Substitutions in an antibody Fv against a Tessaracoccus antarcticus monooxygenase

Target, antibiotic biosynthesis monooxygenase from Tessaracoccus antarcticus (possibly a single domain of it): MDHMGQRIMGVVTAHVAPEREEEFLAGIREILAGEKPDGFLRYEVLRGRDGLWLIHSVWRDREAMSALRAQGKTPAALMLLDRVGATHSHDLFTIEVST

Starting Fv: VH: EVQLVQSGAEVKKPGESLKISCKGSGYTFTDYYIGWVRQMPGKGLEWMGFIDPEESDTNYAPSFQGQVTISADKSISTAYLQWSSLKASDTAMYYCARSIYPYYPPNYASWGQGTLVTVSS VL: DIQMTQSPSSLSASVGDRVTITCRASQSYNIEVAWYQQKPGKAPKLLIYADDILKSGVPSRFSGSGSGTDFTLTISSLQPEDFATYYCQQSYGLLSTFGQGTKVEIK

The two are predicted to dock like this:
Amino acid sequence: MDHMGQRIMGVVTAHVAPEREEEFLAGIREILAGEKPDGFLRYEVLRGRDGLWLIHSVWRDREAMSALRAQGKTPAALMLLDRVGATHSHDLFTIEVST
Amino acid sequence: EVQLVQSGAEVKKPGESLKISCKGSGYTFTDYYIGWVRQMPGKGLEWMGFIDPEESDTNYAPSFQGQVTISADKSISTAYLQWSSLKASDTAMYYCARSIYPYYPPNYASWGQGTLVTVSS
Amino acid sequence: DIQMTQSPSSLSASVGDRVTITCRASQSYNIEVAWYQQKPGKAPKLLIYADDILKSGVPSRFSGSGSGTDFTLTISSLQPEDFATYYCQQSYGLLSTFGQGTKVEIK
Repeated sequence: MDHMGQRIMGVVTAHVAPEREEEFLAGIREILAGEKPDGFLRYEVLRGRDGLWLIHSVWRDREAMSALRAQGKTPAALMLLDRVGATHSHDLFTIEVST
Repeated sequence: EVQLVQSGAEVKKPGESLKISCKGSGYTFTDYYIGWVRQMPGKGLEWMGFIDPEESDTNYAPSFQGQVTISADKSISTAYLQWSSLKASDTAMYYCARSIYPYYPPNYASWGQGTLVTVSS
Repeated sequence: DIQMTQSPSSLSASVGDRVTITCRASQSYNIEVAWYQQKPGKAPKLLIYADDILKSGVPSRFSGSGSGTDFTLTISSLQPEDFATYYCQQSYGLLSTFGQGTKVEIK
């Protein structure tokens, strides 16, 4: 019996103006180069059409993500998105099936 | 659109109990913390505490610990602030507010309209 | 516990003035500061968080700065809609505290 919760995917949907995309990508690379929190599994940054970007983050479980945020530090992704003037929204999903 | 709709104004007497509500809509209620903020007439904002509605886990400012109860009913996307015995000094405007990010306690980006509580004999 | 001392408590200014409001935390470790605007009869509105990050949709005339114990909100050129009360808020782990507020009035 697996007592760990199911993996969680955070999905950020953002629109980044073309003139700010280089700054956005540089910021993303800086975040990814840094030390990863316990329970963080992987990160995907996807370019879509018309300034659309998706940021997928996968966590071992809800508890790992919650523990990081309970430290009270502002998430680096939130600061980056607002710094580049992106409109953005945030959703959380439970990963039900994967390979 | 994210909305927090609070219950209406209350006029009470000292010693009476009261429970005011804050209903969230336009988002997944259990993913975000709800904070409560007091503003006495003519005074500033005072942070009272917050609740994690998924776990019903609360955190109070020291001066409010034991003075009020923060709770939530996630089945109806509603947070509550409650007094067992009101005092005249509880006369204030009370705001609920939602955190800016999921499971992130500081920084309130969305606010209710406020509930005026008047306690007088 | 951490206290926030906000100054001044009030100020009078004209449209176009540069306005500076300060907050001092009683301790310096692991503190982040946010700034809110409140107009009479309205709920507060978040302007700045994490010391200097401008909330999306907030005019660029607002800026935040500071570190350690001393934090500043600046309005570079005051506009008619900026006459309001401003609050700093510090966060420290799971706890939070507001400053006493600064009322910005028409001169």

The site comprised a helical stretch from R62 to A70, a loop from G72 to P75, a second helical stretch from A77 to R83, and neighbouring strand residues including H90, D91 and L92. Binder residues are marked HC (heavy chain) or LC (light chain), and unmarked residues belong to the target. Numbering is sequential along each chain. All structures and changes in binding were predicted by calculation, and none was checked experimentally.

In the starting model, HC residues 101 to 104 of CDR-H3 spanned the site, reaching R62, R69, P75, L78 and H90, while HC D31 lay against L92. LC E32 hydrogen-bonded to T74, and the framework residue LC Y49 to D82 and the L78 backbone. The starting Fv was the first working design.

Round 1. HC Y32D/LC N30D was predicted to improve binding. In CDR-H1, HC Y32 had only grazed H90, whereas the aspartate lay against it and formed a hydrogen bond. In CDR-L1, LC N30 had scarcely reached K73, and the aspartate made a salt bridge and a backbone hydrogen bond with it. Both carboxylates thus found suitable polar partners, though their separate contributions were unknown. The pair entered the working design.

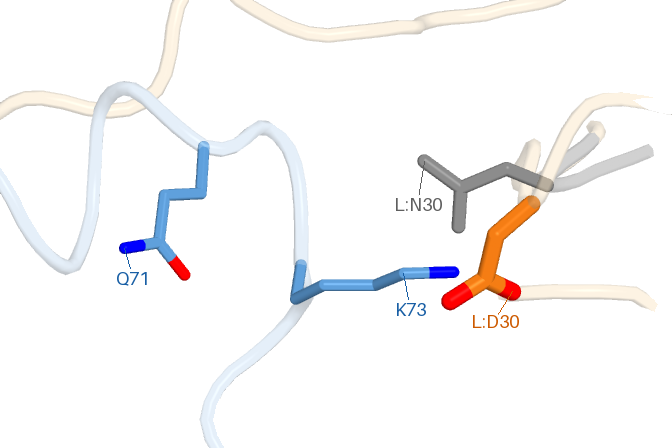
LC N30D beside target Q71 and K73, with the old side chain in gray, the new one in orange and target residues in blue. Only one of the repeated predictions is pictured each time, with dashes for its possible hydrogen bonds; the text follows the consensus of the predictions, so the two can differ.

Round 2. With HC Y33E/Y101W, predicted binding was much stronger. HC Y33 had no stable contact, while the glutamate formed a salt bridge with R69. HC Y101 had rested on T74, P75 and L78; the tryptophan kept the last two and added V12, A77 and L81. The larger indole probably covered this nonpolar patch more fully, and the new charge complemented the arginine. Both substitutions were carried forward.

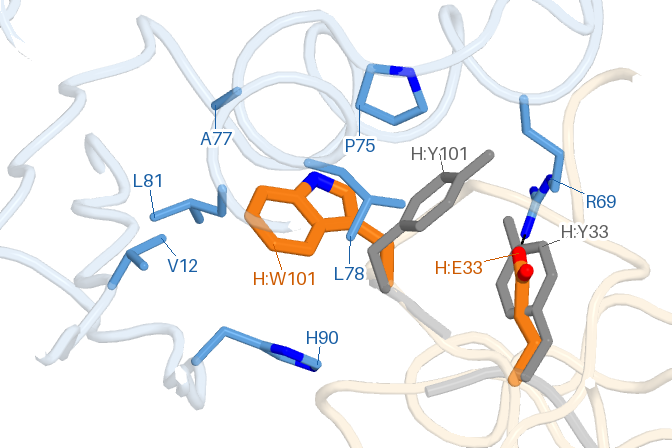
HC Y101W and HC Y33E with target V12, R69, P75, A77, L78, L81 and H90.

Round 3. HC F50L/Y103N was disfavored by the calculation. HC F50, in CDR-H2, had lain against R69, and leucine made no lasting contact. HC Y103 had hydrogen-bonded to R62 and covered R62, M65, S66 and R69. Asparagine bonded to the M65 backbone but reached only M65 and R69. Losing two rings that could lie along arginine side chains may have outweighed the new bond. Neither change was kept.

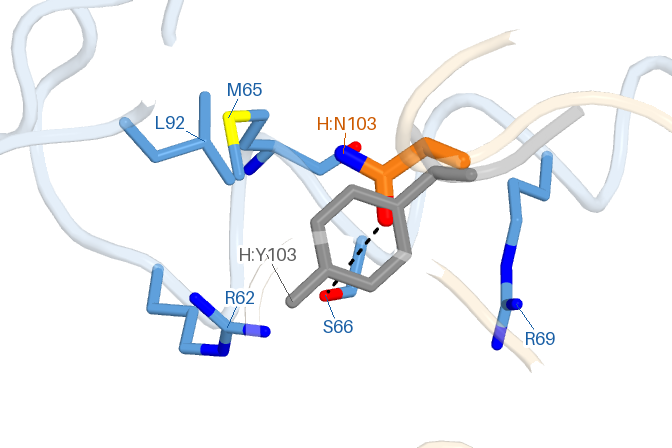
HC Y103N with target R62, M65, S66, R69 and L92.

Round 4. The modelled interface deteriorated sharply with HC D52Y/I100S. Tyrosine at HC 52 exchanged a salt bridge with R69 for a hydrogen bond to R62. Serine at HC 100 gave up the isoleucine's contact with L78 and made a backbone hydrogen bond to H90, while the adjacent HC W101 lost P75 and A77. The new bonds apparently could not replace a charge pair and nonpolar packing, and the pair was dropped.

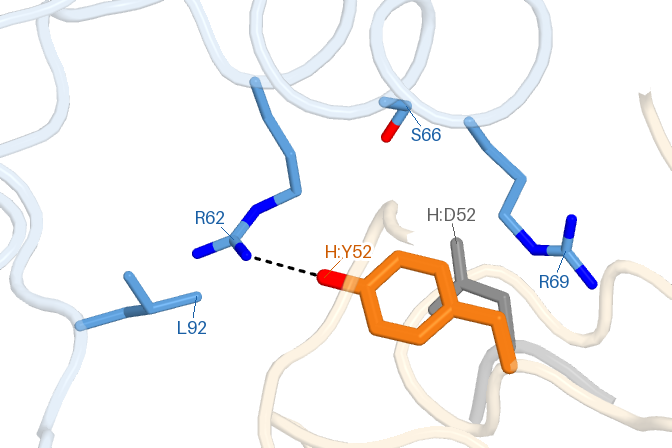
HC D52Y with target R62, S66, R69 and L92.

Round 5. HC W101T/Y103W was predicted to impair binding. Of the patch that HC W101 had covered, threonine touched only L78. Tryptophan at HC 103 lay against W59, M65, L68 and P75, abandoning the tyrosine's contacts with R62, S66 and R69. A tryptophan two positions along did not seem to compensate for uncovering V12, A77 and L81. The working design was unchanged.

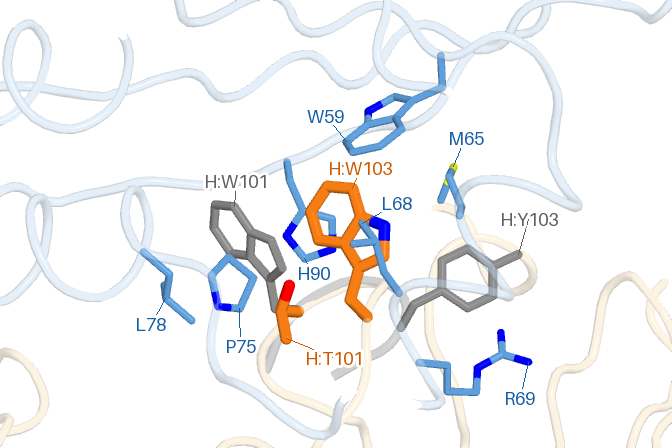
HC Y103W and HC W101T with target W59, M65, L68, R69, P75, L78 and H90.

Round 6. Predicted binding was much weaker with HC D32H/Y103E. Histidine at HC 32 lost the aspartate's hydrogen bond and packing with H90. Glutamate at HC 103 formed salt bridges with both R62 and R69, but without the ring it no longer packed along either. Plausibly these charge pairs, which compete with solvation, were worth less than the ring and the H90 bond together. Both changes were discarded.

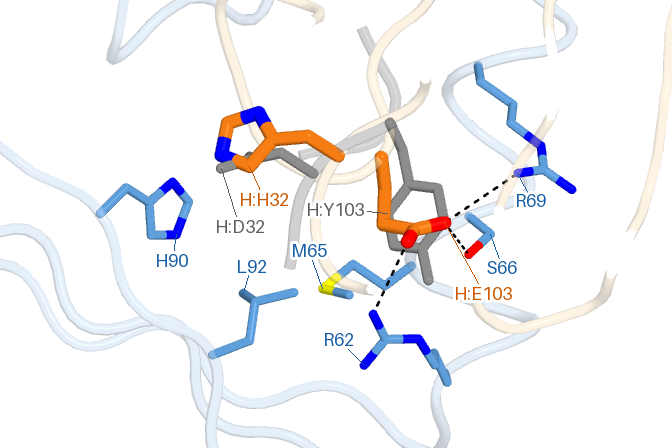
HC Y103E and HC D32H with target R62, M65, S66, R69, H90 and L92.

Round 7. The calculation strongly disfavored HC W101M/Y104F. Methionine reached only L78 and H90, leaving most of the tryptophan's patch. HC Y104 had contacted K73, T74, P75 and L78, with a hydrogen bond to T74; phenylalanine lost that bond and lay against L68 and P75. A flexible nonpolar chain may be a poor substitute for the broad indole, although both positions lost contacts. The pair was not adopted.

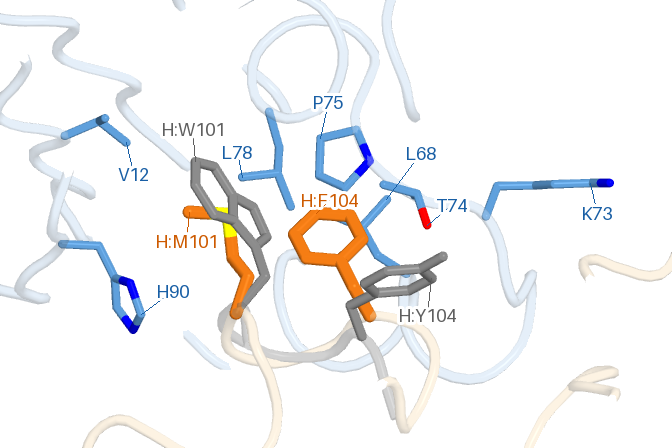
HC W101M and HC Y104F with target V12, L68, K73, T74, P75, L78 and H90.

Round 8. HC P102Y/Y103F left predicted binding about the same. HC P102 had touched H90 and L92, and tyrosine added G10, M65 and D91. Phenylalanine at HC 103 lost the hydrogen bond to R62 but preserved the ring's other contacts and added L92. This suggested that the ring mattered more than its hydroxyl, unless a gain at HC 102 masked a loss. The working design stayed as it was.

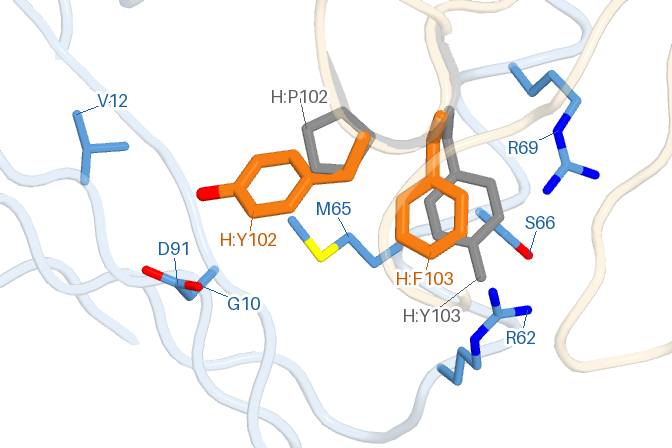
HC Y103F and HC P102Y with target G10, V12, R62, M65, S66, R69 and D91.

Round 9. HC T28M/LC I53L was predicted to impair binding severely. HC T28 had only brushed D91, and methionine found no steady partner. In CDR-L2, leucine at LC 53 kept the isoleucine's contact with M79 and added R83. The Fv shifted on the target, however, and HC D32 lost its packing with H90, as did HC W101 with V12. The small local changes did not explain the shift. Neither was retained.

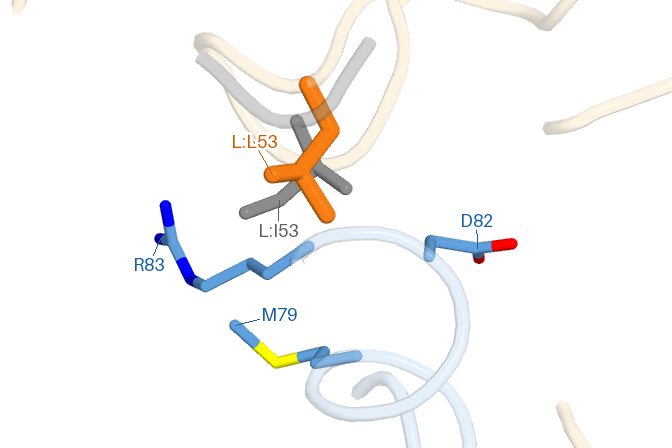
LC I53L with target M79, D82 and R83.

Round 10. With HC W101G/LC E32K, the modelled interface deteriorated. Glycine emptied the nonpolar patch, barely approaching L78 and H90. LC E32 had hydrogen-bonded to the side chain and backbone of T74, whereas lysine, which cannot accept such bonds, made no stable contact. HC Y104 also lost its bond to T74. Either substitution could have caused the decline, and both were set aside.

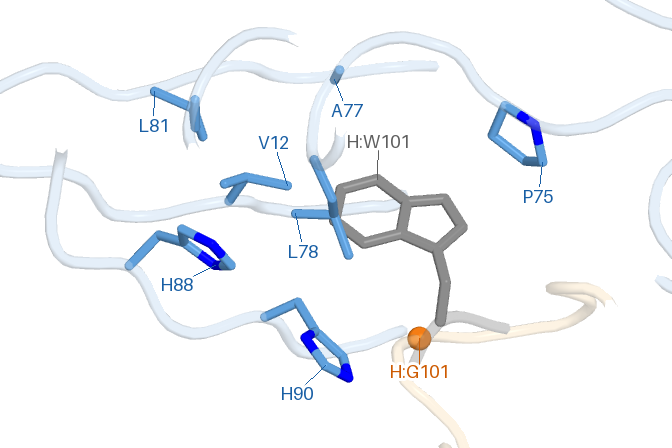
HC W101G with target V12, P75, A77, L78, L81, H88 and H90.

Round 11. HC D52L/LC Y49R gave far weaker predicted binding. Leucine removed the HC D52 salt bridge to R69 and contacted nothing consistently. Arginine at LC 49 paired with D82, but lost the tyrosine's packing against T74, L78 and D82 and its bond to the L78 backbone. The binding pose moved, pulling HC D31 off L92. Two anchoring points had probably been weakened at once, and the pair was rejected.

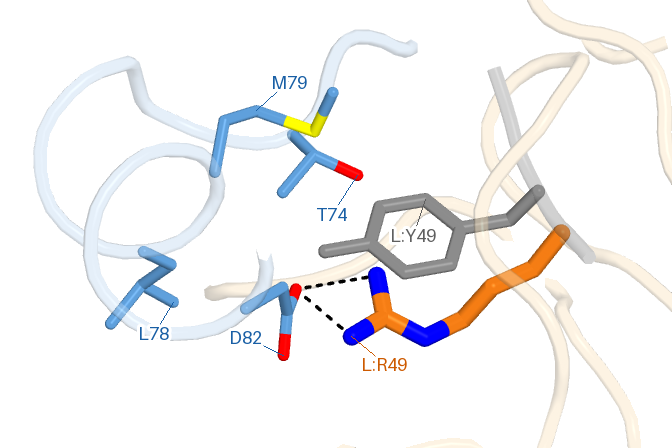
LC Y49R with target T74, L78, M79 and D82.

Round 12. HC D31E/LC K55R was disfavored by the calculation. Like the aspartate, glutamate at HC 31 lay against D91 and L92, bonded to the L92 backbone and placed a negative charge near D91. Arginine at LC 55 preserved the lysine's salt bridge with D82. These unchanged contacts offered no explanation for the result. The original residues were kept.

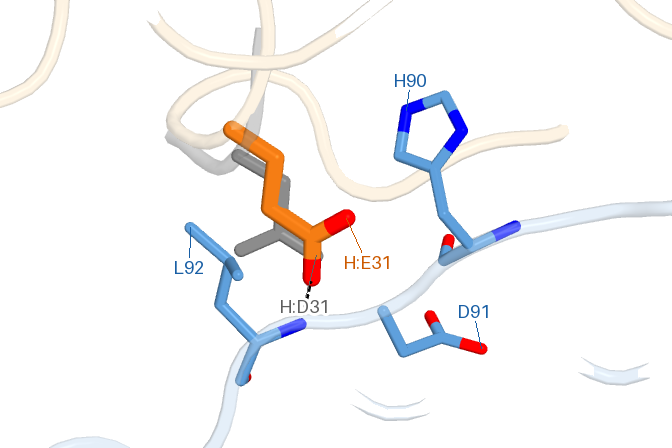
HC D31E with target H90, D91 and L92.

Round 13. The calculation strongly disfavored HC Y104H/LC Y49V. No reliable pose was obtained, so the new residues' contacts could not be described. Both tyrosines had lain against T74 and L78, and both had made hydrogen bonds to the target. Replacing them with a smaller polar ring and a short branched chain may have removed too much support from this region. The working design kept both tyrosines.

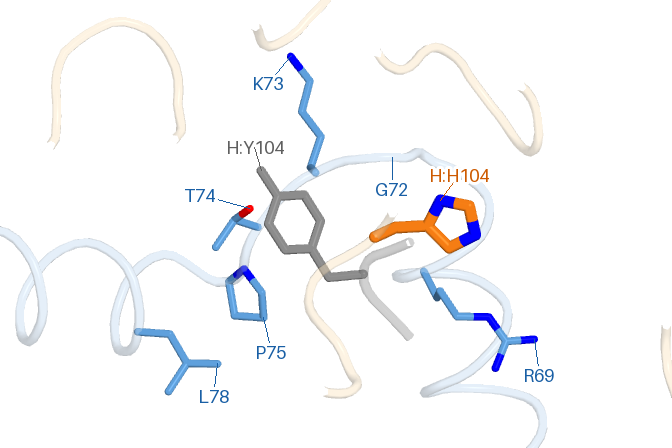
HC Y104H with target R69, G72, K73, T74, P75 and L78.

Round 14. The modelled interface deteriorated greatly with HC E33W/I100P. Tryptophan at HC 33 touched R69 but could not reproduce the salt bridge. Proline at HC 100 lost L78 and only skimmed H90. The pose shifted, and HC F50 and HC D57 also lost their interactions with R69. The missing charge or a newly constrained CDR-H3 backbone could have been responsible. Neither change went forward.

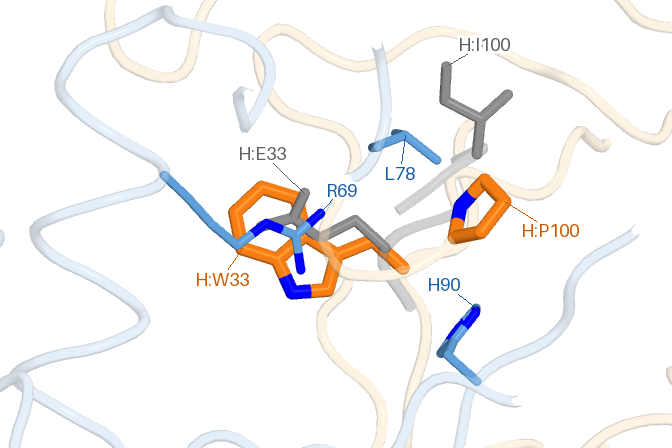
HC E33W and HC I100P with target R69, L78 and H90.

Round 15. HC D31I/LC G93V made no appreciable difference to predicted binding. Isoleucine at HC 31 removed the like-charge approach to D91 and added contact with H90, but gave up the bond to the L92 backbone. In CDR-L3, LC G93 had been at the fringe of R69, A70 and G72, and valine settled against A70. Gains and losses may have cancelled, and the pair was not taken up.

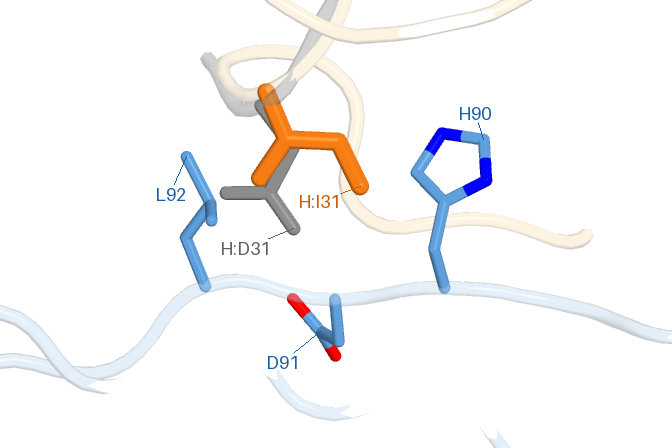
HC D31I with target H90, D91 and L92.

Round 16. HC P106G/LC L94I was favored by the calculation. Neither proline nor glycine at HC 106 made steady contact with the target. LC L94 had touched R69 and A70, while isoleucine touched only R69. Elsewhere, HC E33 gained packing against R69 and HC Y103 lost packing against R62. The contacts did not clearly explain the gain, though glycine may have let CDR-H3 settle more easily. Both substitutions joined the working design.

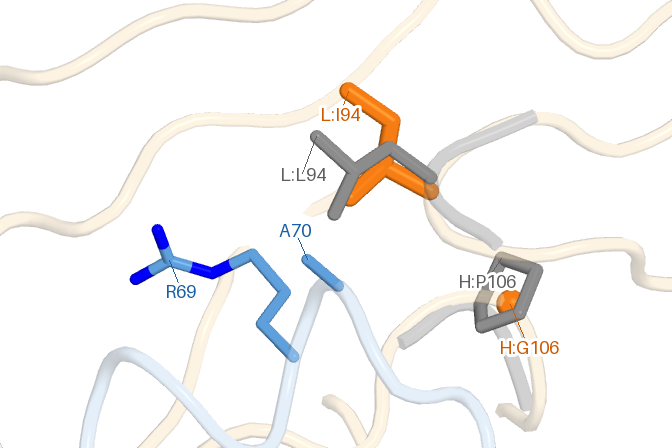
LC L94I and HC P106G with target R69 and A70.

Round 17. Predicted binding was essentially unchanged by HC T28S/Y104F. Serine at HC 28 turned a marginal contact with D91 into a hydrogen bond, while the salt bridge between LC K55 and D82 was lost. HC Y104 no longer bonded to T74 in this working design, and phenylalanine kept its contacts with T74, P75 and L78 and added K73. The hydroxyl appeared dispensable here, hinting that the result of round 7 owed much to losing HC W101. The pair was not carried forward.

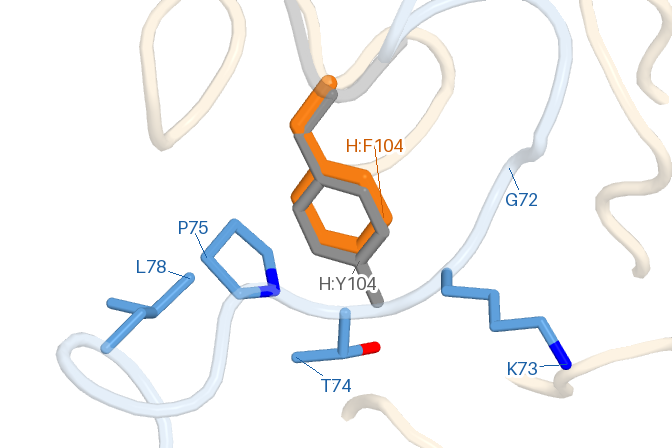
HC Y104F with target G72, K73, T74, P75 and L78.

The best design was that of round 16, carrying HC Y32D/Y33E/Y101W/P106G and LC N30D/L94I. Its interface was modelled with confidence, and its predicted binding was much stronger than that of the starting Fv.

Final Fv: VH: EVQLVQSGAEVKKPGESLKISCKGSGYTFTDDEIGWVRQMPGKGLEWMGFIDPEESDTNYAPSFQGQVTISADKSISTAYLQWSSLKASDTAMYYCARSIWPYYPGNYASWGQGTLVTVSS VL: DIQMTQSPSSLSASVGDRVTITCRASQSYDIEVAWYQQKPGKAPKLLIYADDILKSGVPSRFSGSGSGTDFTLTISSLQPEDFATYYCQQSYGILSTFGQGTKVEIK

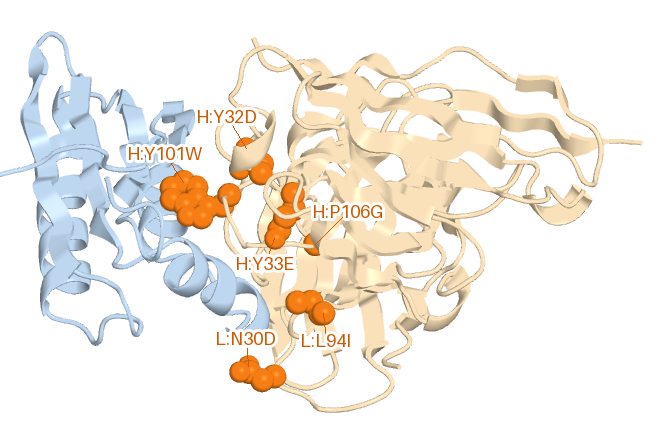
The whole final complex, with the target in pale blue, the binder in pale orange and side chains that differ from the start as orange spheres.

Because substitutions were made in pairs, preferences at single positions remained inferences. The predictions favored tryptophan at HC 101 over the patch formed by V12, P75, A77, L78 and L81, with HC I100 also against L78. They favored carboxylates at HC 33 and HC 52 around R69, supported by HC F50, and aspartate at HC 32 for H90. Tyrosine or phenylalanine suited HC 103, along M65, S66 and R69, and HC 104, over T74, P75 and L78. On the light chain, the best model relied on LC E32 bonding to T74 and LC Y49 bridging T74, L78 and D82. LC D30, HC G106 and LC I94 came in with favored pairs, but their roles were less clear, and the K73 salt bridge of LC D30 was absent from the final model.

The predictions argued against shrinking HC 101, removing the carboxylates at R69, and replacing LC Y49. They also argued against trading the rings at HC 103 and HC 104 for smaller polar side chains, even where the trade offered a new hydrogen bond or salt bridge.